# Edits to a minibinder against a CDGP domain-containing protein

The target is a CDGP domain-containing protein, or possibly one domain of it: MMRIGKWALPLMVPLAAIALATPANAAPGDPSDMGLPEIFHCQRDAILGLNPSIRQLCDSPVEVSGSGNIAWVRYRTFTHIGGNRTKCQGRIDDYGRYHADGCELSTSYSDPTTVTQRERYIVWADAIPDGEPGHIE

The starting design is a 77-residue minibinder: MKIKGKAYLEKKGEVPTEMEFDEKGNPVEVTFDNISAEELKKEDTIYIKFTDPDGKEYFLVIENKDGKWDATLYEIV

Modelled complex:
């Protein structure tokens, strides 16, 4: 009879998982950026916040299980955006036009662009993760 | 320079948009179709993805911070 004497590591759920709930406009991605075959199809989304990053999602073709459930493999990366950004102040006028004002190039982002996370998981068509799209074609 | 595209609005959804940039590449003006000024001012965030003539991808984010509408122009990798 084996005794269980290991302590589970303290686990903190990062708040970044909540920030992933809001997909914005998507752009096409390139599966070779993740070392994936061309049969994978990808999209990129900007994830806004204090440390903006690019999320790339890459999907395998859809497969049907023996029970008829629909699924695919998804790869997800987050890439920290390095380099410079242009920041502007502005307003929306009474005619619905945005006017940019006082634009300045920010040099506070001197870090290189780097991949910060890489995950692989199965997506079931009836259980799409919150804040993520359906199958990417 | 003027670039046409689509803006994603959190409440309204996608609307056609046209952006004007100065010679330094800074945004100057953005117009939105199919939305009133009253509706637009109720949005919290406006997202616009676009590509410049050289094929570089960008993301223009316009955020409502208590009536101040700040914009940040990002290059998408």
């Amino acid at each position: 009879m084996m005794r269980i004497g290991k302590w589970a590591l303290p686990l903190m759920v990062p708040l970044a998982a909540i920030a992933l709930a809001t997909p914005a406009n998507a752009a096409p991605g390139d599966p070779s950026d993740m070392g994936l075959p061309e049969i994978f199809h990808c999209q990129r989304d900007a994830i806004l916040g204090l440390n903006p990053s690019i999320r790339q999602l890459c999907d395998s073709p859809v497969e049907v299980s023996g029970s008829g459930n629909i699924a695919w493999v998804r790869y997800r990366t987050f890439t920290h955006i390095g380099g410079n950004r242009t920041k502007c102040q502005g307003r929306i006028d009474d005619y619905g036009r945005y006017h940019a004002d006082g634009c300045e190039l920010s040099t506070s982002y001197s870090d290189p662009t780097t991949v910060t996370q890489r995950e692989r998981y199965i997506v079931w068509a009836d259980a799409i993760p919150d804040g993520e799209p359906g199958h990417i074609e | 320079m003027k670039i046409k595209g689509k803006a994603y609005l959190e409440k309204k959804g996608e609307v056609p948009t046209e952006m004007e940039f100065d010679e330094k590449g800074n945004p100057v003006e953005v117009t939105f179709d199919n939305i009133s000024a009253e509706e637009l001012k109720k949005e919290d965030t406006i997202y616009i993805k676009f590509t410049d003539p050289d094929g570089k991808e960008y993301f223009l984010v316009i955020e409502n911070k208590d009536g101040k509408w700040d914009a940040t122009l990002y290059e998408i990798v």

The binder's third strand pairs with the target backbone at Tyr98 and Ala100, and its sixth strand at Thr86, Cys88 and Gly90. Its helix rests against target Ile92, while its fifth strand faces target Ala46 and Leu48. All structures and outcomes here are computed by prediction, and none is measured in an assay.

Each mutant is made from, and compared with, the working design, meaning the best so far. Edited residues always belong to the binder.

## Glutamate in place of Asp52, aspartate in place of Pro53

Neither Asp52, on the fourth strand, nor Pro53, in the following loop, steadily touches the target. Predicted affinity is about the same, and the edits are dropped. The new residues also stay off the interface, although binder Lys49 gains contact with target Asn25.

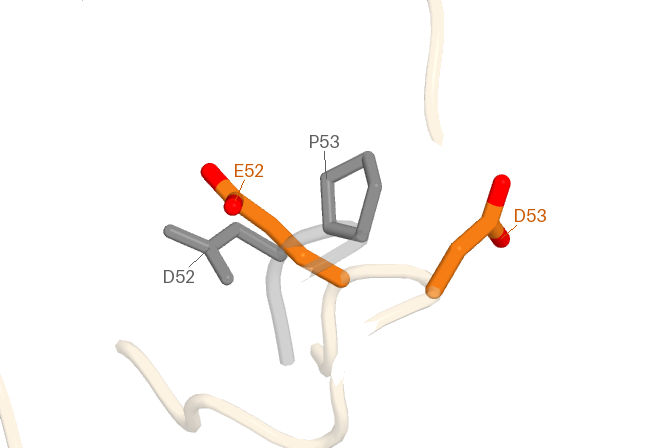
Glutamate and aspartate at 52 and 53, with the old binder overlaid on the new pose: old side chains are gray, new ones orange, and target residues, blue elsewhere, are too distant to appear. The close-ups each come from a single predicted structure, whose polar contacts are dashed; the text counts only contacts that most of the models share.

## Glutamine in place of Glu29, valine of Ile46, arginine of Tyr74, aspartate of Glu75

Glu29 forms a salt bridge with target Arg97, and Tyr74 lies against target Pro52, Ile81 and Arg85; the other two make marginal contact. The mutant is predicted to bind more weakly and is discarded. No reliable pose emerges. Exchanging an aromatic ring for a positive charge beside target Arg85 may contribute, but that edit is not isolated.

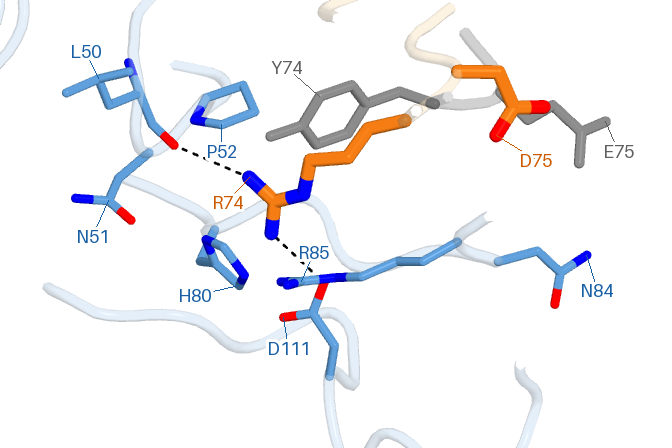
Arginine at 74 and aspartate at 75, with target Pro52, Asn84 and Arg85.

## Valine in place of Ala71, tyrosine in place of Val77

Ala71 pairs with the backbone of target Cys88 and touches target Tyr98, while terminal Val77 meets target Thr113. Predicted affinity is lower, so neither edit is kept. The complex cannot be modelled confidently. A branched side chain at 71 could crowd the paired strands, though the tyrosine may equally be responsible.

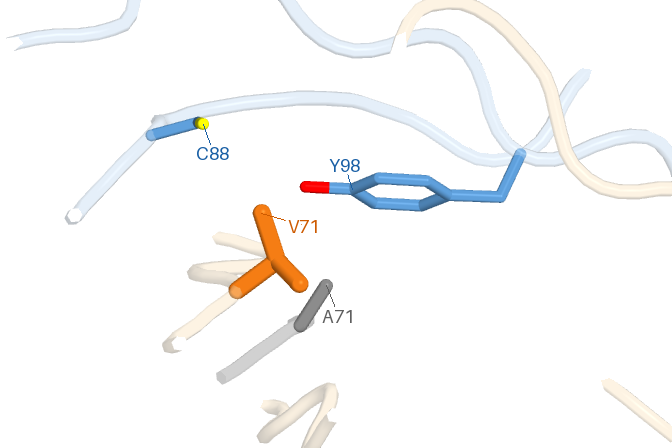
Valine at 71, with target Cys88 and Tyr98.

## Lysine in place of Thr72

Thr72, on the sixth strand, rests against target Lys87. This mutant is predicted to bind more tightly and becomes the working design. Lys72 reaches target Asn84 instead, binder Lys24 gains a backbone hydrogen bond to target Arg85, and binder Tyr8 and Tyr47 meet target Leu48 and Gly49, respectively. The benefit may come from this wider adjustment, since the lysine forms no salt bridge.

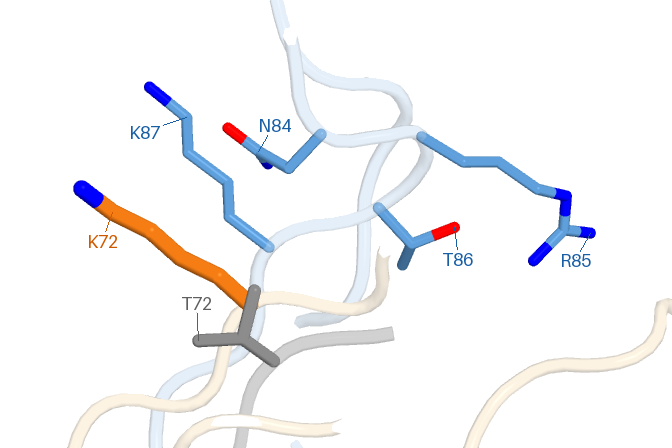
Lysine at 72, with target Asn84 through Lys87.

## Serine in place of Ala37, isoleucine in place of Leu40

In the helix, Ala37 touches target Asp94 and Tyr95, and Leu40 covers target Ile92 and Gly96. Predicted binding hardly changes, and the working design stands. Ser37 hydrogen-bonds to the backbone of target Asp94, but Ile40 only grazes its partners, so gain and loss may cancel.

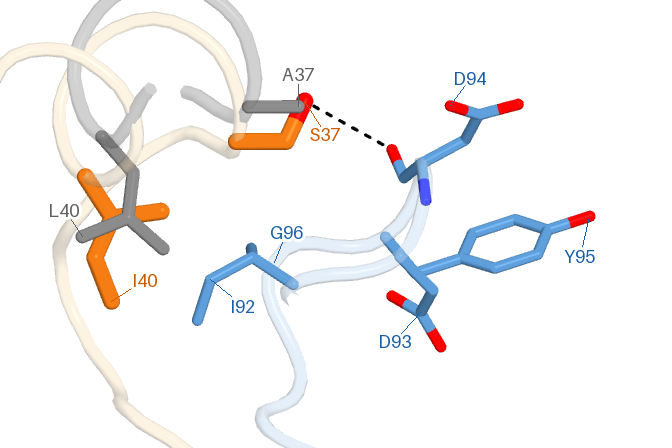
Serine at 37 and isoleucine at 40, with target Ile92 through Gly96.

## Valine in place of Lys41, isoleucine of Phe59, tyrosine of Asp70, serine of Val77

Lys41 forms a salt bridge with target Asp94, and Phe59 contacts target Leu48 and Pro52. Asp70 skims target Gln89, and the Val77 backbone bonds to target Arg44. Weaker binding is predicted, and the edits are set aside. Tyr70 rests on target Gln89 and Ile59 on target Ala46, but the salt bridge and several hydrogen bonds vanish. No single loss can be blamed.

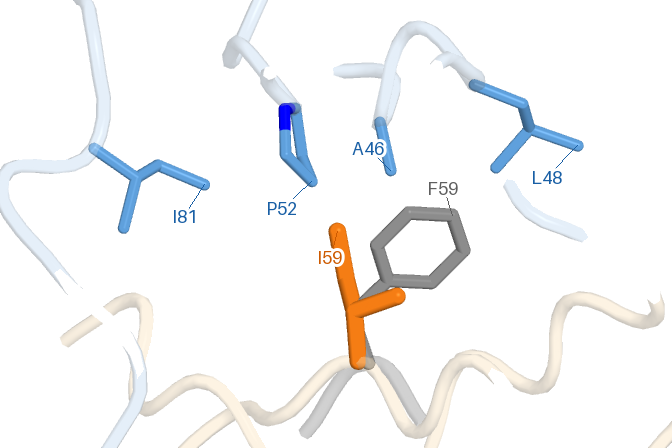
Isoleucine at 59, with target Ala46, Leu48, Pro52 and Ile81.

## Valine in place of Thr17, proline in place of Lys49

Thr17, on the second strand, has no steady partner; Lys49, on the fourth, touches target Ala46. Predicted affinity is higher, and both edits are carried forward. Pro49 meets target Asn25 as well as Ala46, and binder Asn26 hydrogen-bonds to target Arg85, although binder Glu29 loses its salt bridge. A compact, uncharged residue plausibly suits the target's small alanine, while Val17, still out of contact, might stabilize its strand.

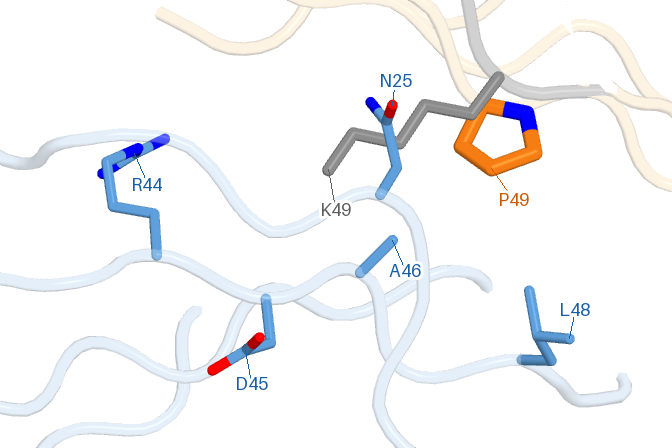
Proline at 49, with target Asn25, Arg44 and Ala46.

## Valine in place of Pro49, glutamine in place of Val77

Pro49 sits against target Asn25 and Ala46, and Val77 brushes target Thr113. The mutant is predicted to bind about as tightly and is not adopted. Val49 still touches target Ala46 and Gln77 remains peripheral, suggesting that the proline ring itself is dispensable.

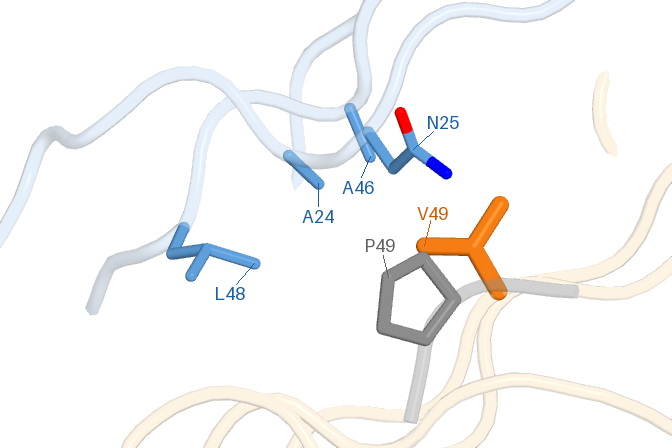
Valine at 49, with target Asn25, Ala46 and Leu48.

## Valine in place of Phe59

From the fifth strand, Phe59 spans target Ala46, Pro52, Ser53 and Ile54. Predicted affinity falls, so phenylalanine stays. Val59 scarcely reaches target Leu48, and binder Pro49 loses target Ala46. Valine is probably too short to cover this largely nonpolar patch.

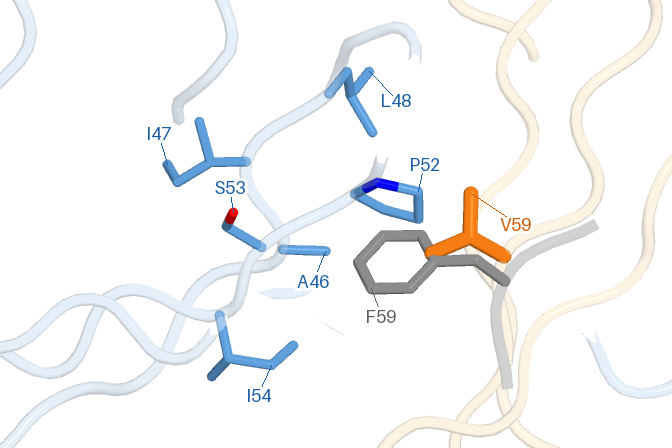
Valine at 59, with target Ala46, Leu48, Pro52 and Ile54.

## Threonine in place of Ser36

Ser36, in the loop before the helix, makes no lasting target contact. Predicted affinity is essentially unchanged, and serine is retained. Thr36 also lacks a partner, which probably explains the result.

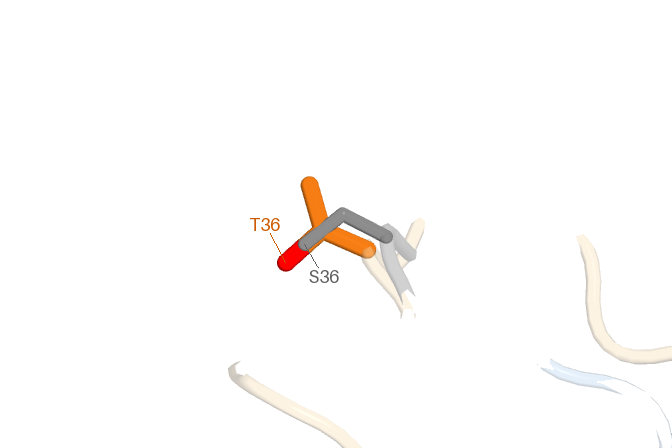
Threonine at 36, with no target residue near enough to draw.

## Arginine in place of Leu73

Leu73, on the sixth strand, pairs through its backbone with target Arg85 and Thr86. The mutant is predicted to bind far more weakly and is rejected. Without a dependable pose, the cause is conjecture: a long, positively charged side chain near target Arg85 and Lys87 may disturb the pairing.

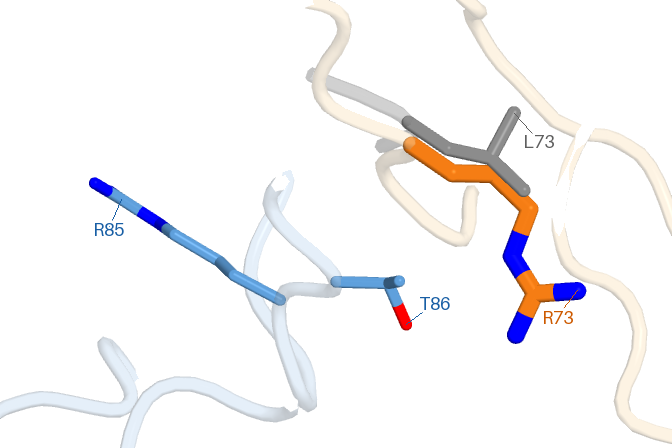
Arginine at 73, with target Arg85 and Thr86.

## Serine in place of Gly25, asparagine of Phe32, leucine of Asp70, threonine of Leu73

Gly25 and Leu73 make backbone hydrogen bonds to target Arg85, while Phe32 and Asp70 lightly touch target Tyr98. Predicted affinity is much lower, and the working design is unchanged. The binder's placement is again uncertain. Losing Leu73 is a plausible cause, though the other edits could contribute.

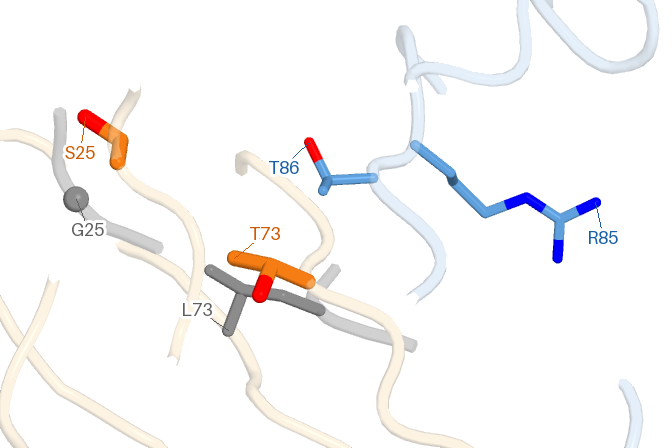
Threonine at 73 and serine at 25, with target Arg85 and Thr86.

## Glutamate in place of Gly25, histidine of Ala37, glutamine of Phe59, leucine of Asp70

Gly25 bonds to target Arg85, Ala37 touches target Asp94, Phe59 covers the patch around target Pro52, and Asp70 grazes target Gln89. Predicted binding holds level, and none of the edits is kept. Glu25 adds a salt bridge with target Arg85, and His37 bonds to the backbone of target Asp94. Gln59 reaches target Leu48 and Pro52 and bonds to the backbone of target Gly49. Its length may partly substitute for the ring, or the other gains may mask a loss.

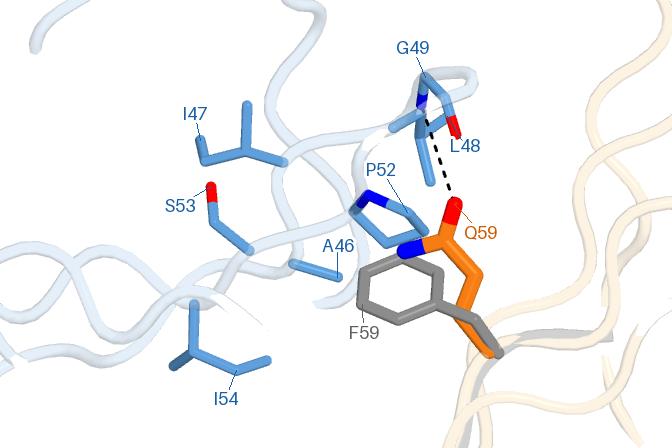
Glutamine at 59, with target Leu48, Gly49 and Pro52.

## Phenylalanine in place of Val28, alanine of Leu40 and Pro49, isoleucine of Phe50

Val28 pairs with target Ala100, and Leu40 covers target Ile92 and Gly96. Pro49 meets target Ala46 and Asn25, the latter also brushed by Phe50. The mutant is predicted to bind more weakly and is dropped. Phe28 preserves the pairing, but Ala40 loses target Gly96, Ala49 switches to target Leu48, and Ile50 has no steady partner. Reduced packing by the alanines is one possible explanation.

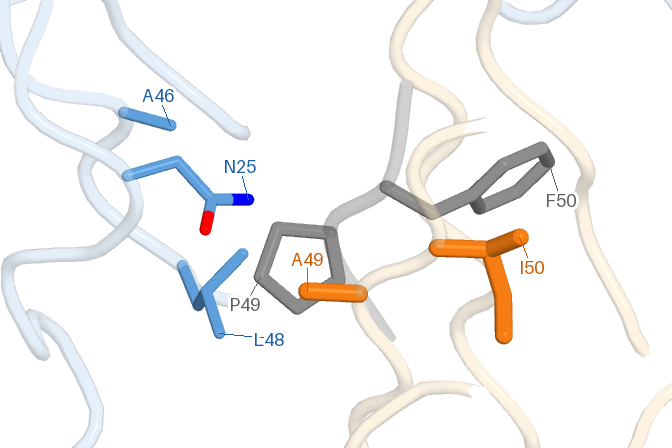
Alanine at 49 and isoleucine at 50, with target Asn25, Ala46 and Leu48.

## Leucine in place of Lys41

Lys41 lies along target Ile92 and pairs its charge with target Asp94. Predicted affinity is similar, so lysine remains. Leu41 keeps only the nonpolar contact, while binder Glu29 regains its salt bridge with target Arg97. The lysine's charge therefore seems unimportant or readily compensated.

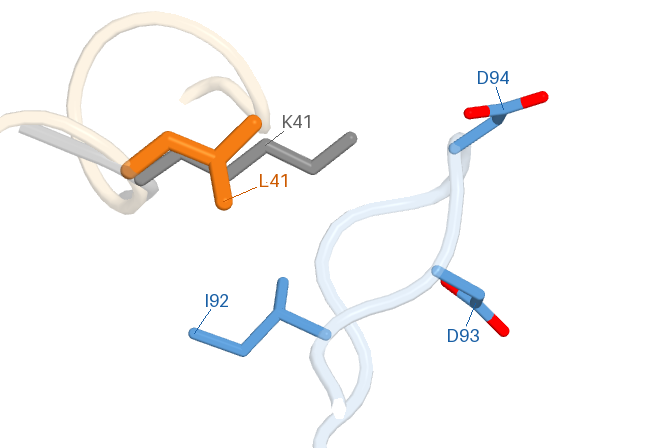
Leucine at 41, with target Ile92, Asp93 and Asp94.

## Isoleucine in place of Met19, leucine of Ile35, aspartate of Pro53, threonine of Lys72

Of these residues, only Lys72 steadily touches the target, at Asn84. The mutant is predicted to bind far more tightly and becomes the working design. The pose shifts: the restored Thr72 meets target Arg85, and Leu35 grazes target Gly96. Binder Tyr8 leaves target Ala24 and Leu48 for Asp45 and Ala46, hydrogen-bonding to the aspartate. Ile19 and Asp53 stay out of contact. The new seating probably matters, but the contacts do not reveal which edit causes it.

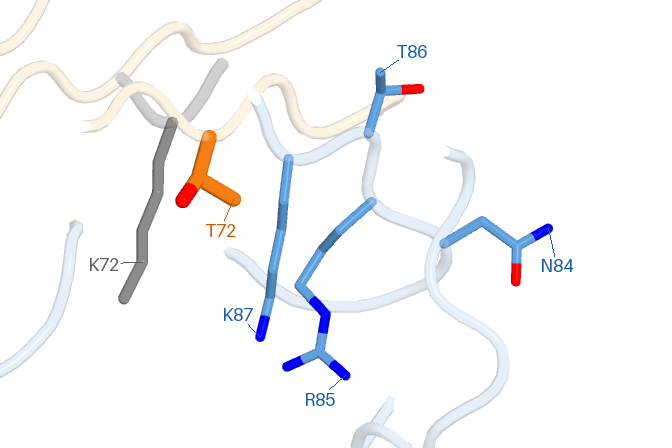
Threonine at 72, with target Asn84 through Lys87.

## Phenylalanine in place of Tyr8

Tyr8, on the first strand, lies against target Asp45 and Ala46 and hydrogen-bonds to the former. Predicted affinity is far lower, so tyrosine is kept. The binder shifts, placing Phe8 against target Ala26, Ala27 and Pro28. Because only a hydroxyl is removed, its bond to target Asp45 likely anchors the working design's pose.

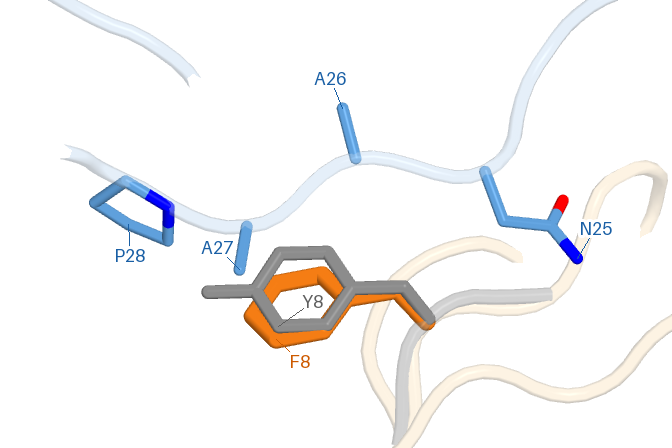
Phenylalanine at 8, with target Asn25 through Pro28 and the old binder overlaid on the new pose.

## Phenylalanine in place of Tyr47, methionine of Val61, lysine of Asp70 and Leu73

Tyr47 lies along target Ala46 through Leu48 and hydrogen-bonds to the target backbone at Gly49 and Asn51. Val61 touches target Pro52, Asp70 skims target Gln89, and Leu73 pairs with target Thr86. The mutant is predicted to bind more weakly and is discarded. In a shifted pose, Phe47 lacks the tyrosine's hydrogen bonds and binder Tyr8 leaves target Asp45, although Lys73 preserves its pairing. The missing hydroxyl or the added positive charges could be responsible.

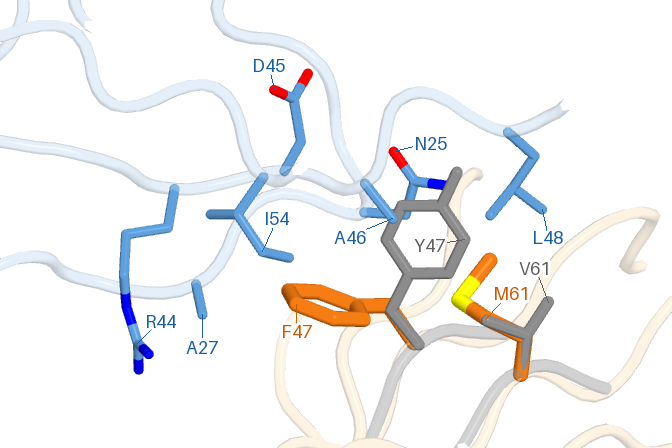
Phenylalanine at 47 and methionine at 61, with target Ala27, Ala46, Leu48 and Ile54 and the old binder overlaid on the new pose.

## The final design and what the target wants

The best design carries valine in place of Thr17, isoleucine of Met19, leucine of Ile35, proline of Lys49 and aspartate of Pro53. Its interface is confidently modelled, and it is predicted to bind far more tightly than the start: MKIKGKAYLEKKGEVPVEIEFDEKGNPVEVTFDNLSAEELKKEDTIYIPFTDDDGKEYFLVIENKDGKWDATLYEIV

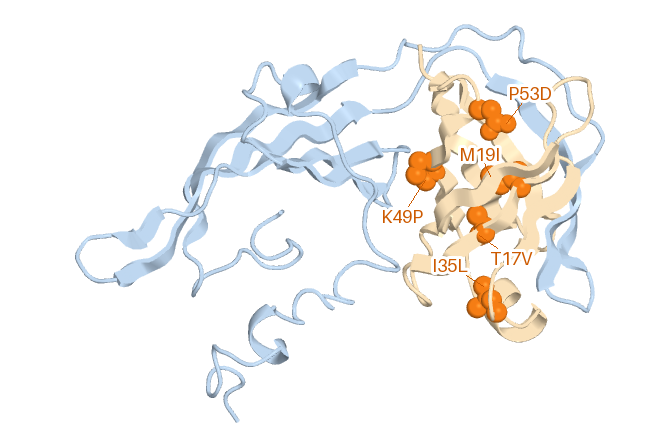
The final complex, with the target pale blue, the binder pale orange and side chains that differ from the start as orange spheres.

The predictions favor a binder that pairs backbones with the target through Val28 and Val30 on one strand and Trp69, Ala71, Leu73 and Glu75 on another. They favor leucine at 73 and, less certainly, a small residue at 71. In the helix, nonpolar contact from positions 40 and 41 with target Ile92 persists, whereas the charge at 41 appears optional.

Against the target stretch from Asp45 to Ile54, the predictions favor tyrosine at binder position 8, a compact nonpolar residue such as proline or valine at 49, and a far-reaching side chain such as phenylalanine at 59. Binder Tyr47 and Tyr74 also appear worth keeping, though that evidence comes from combined edits. The clearest edits to avoid, by predicted affinity, are removing the hydroxyl at 8, shortening 59 to valine and placing arginine at 73.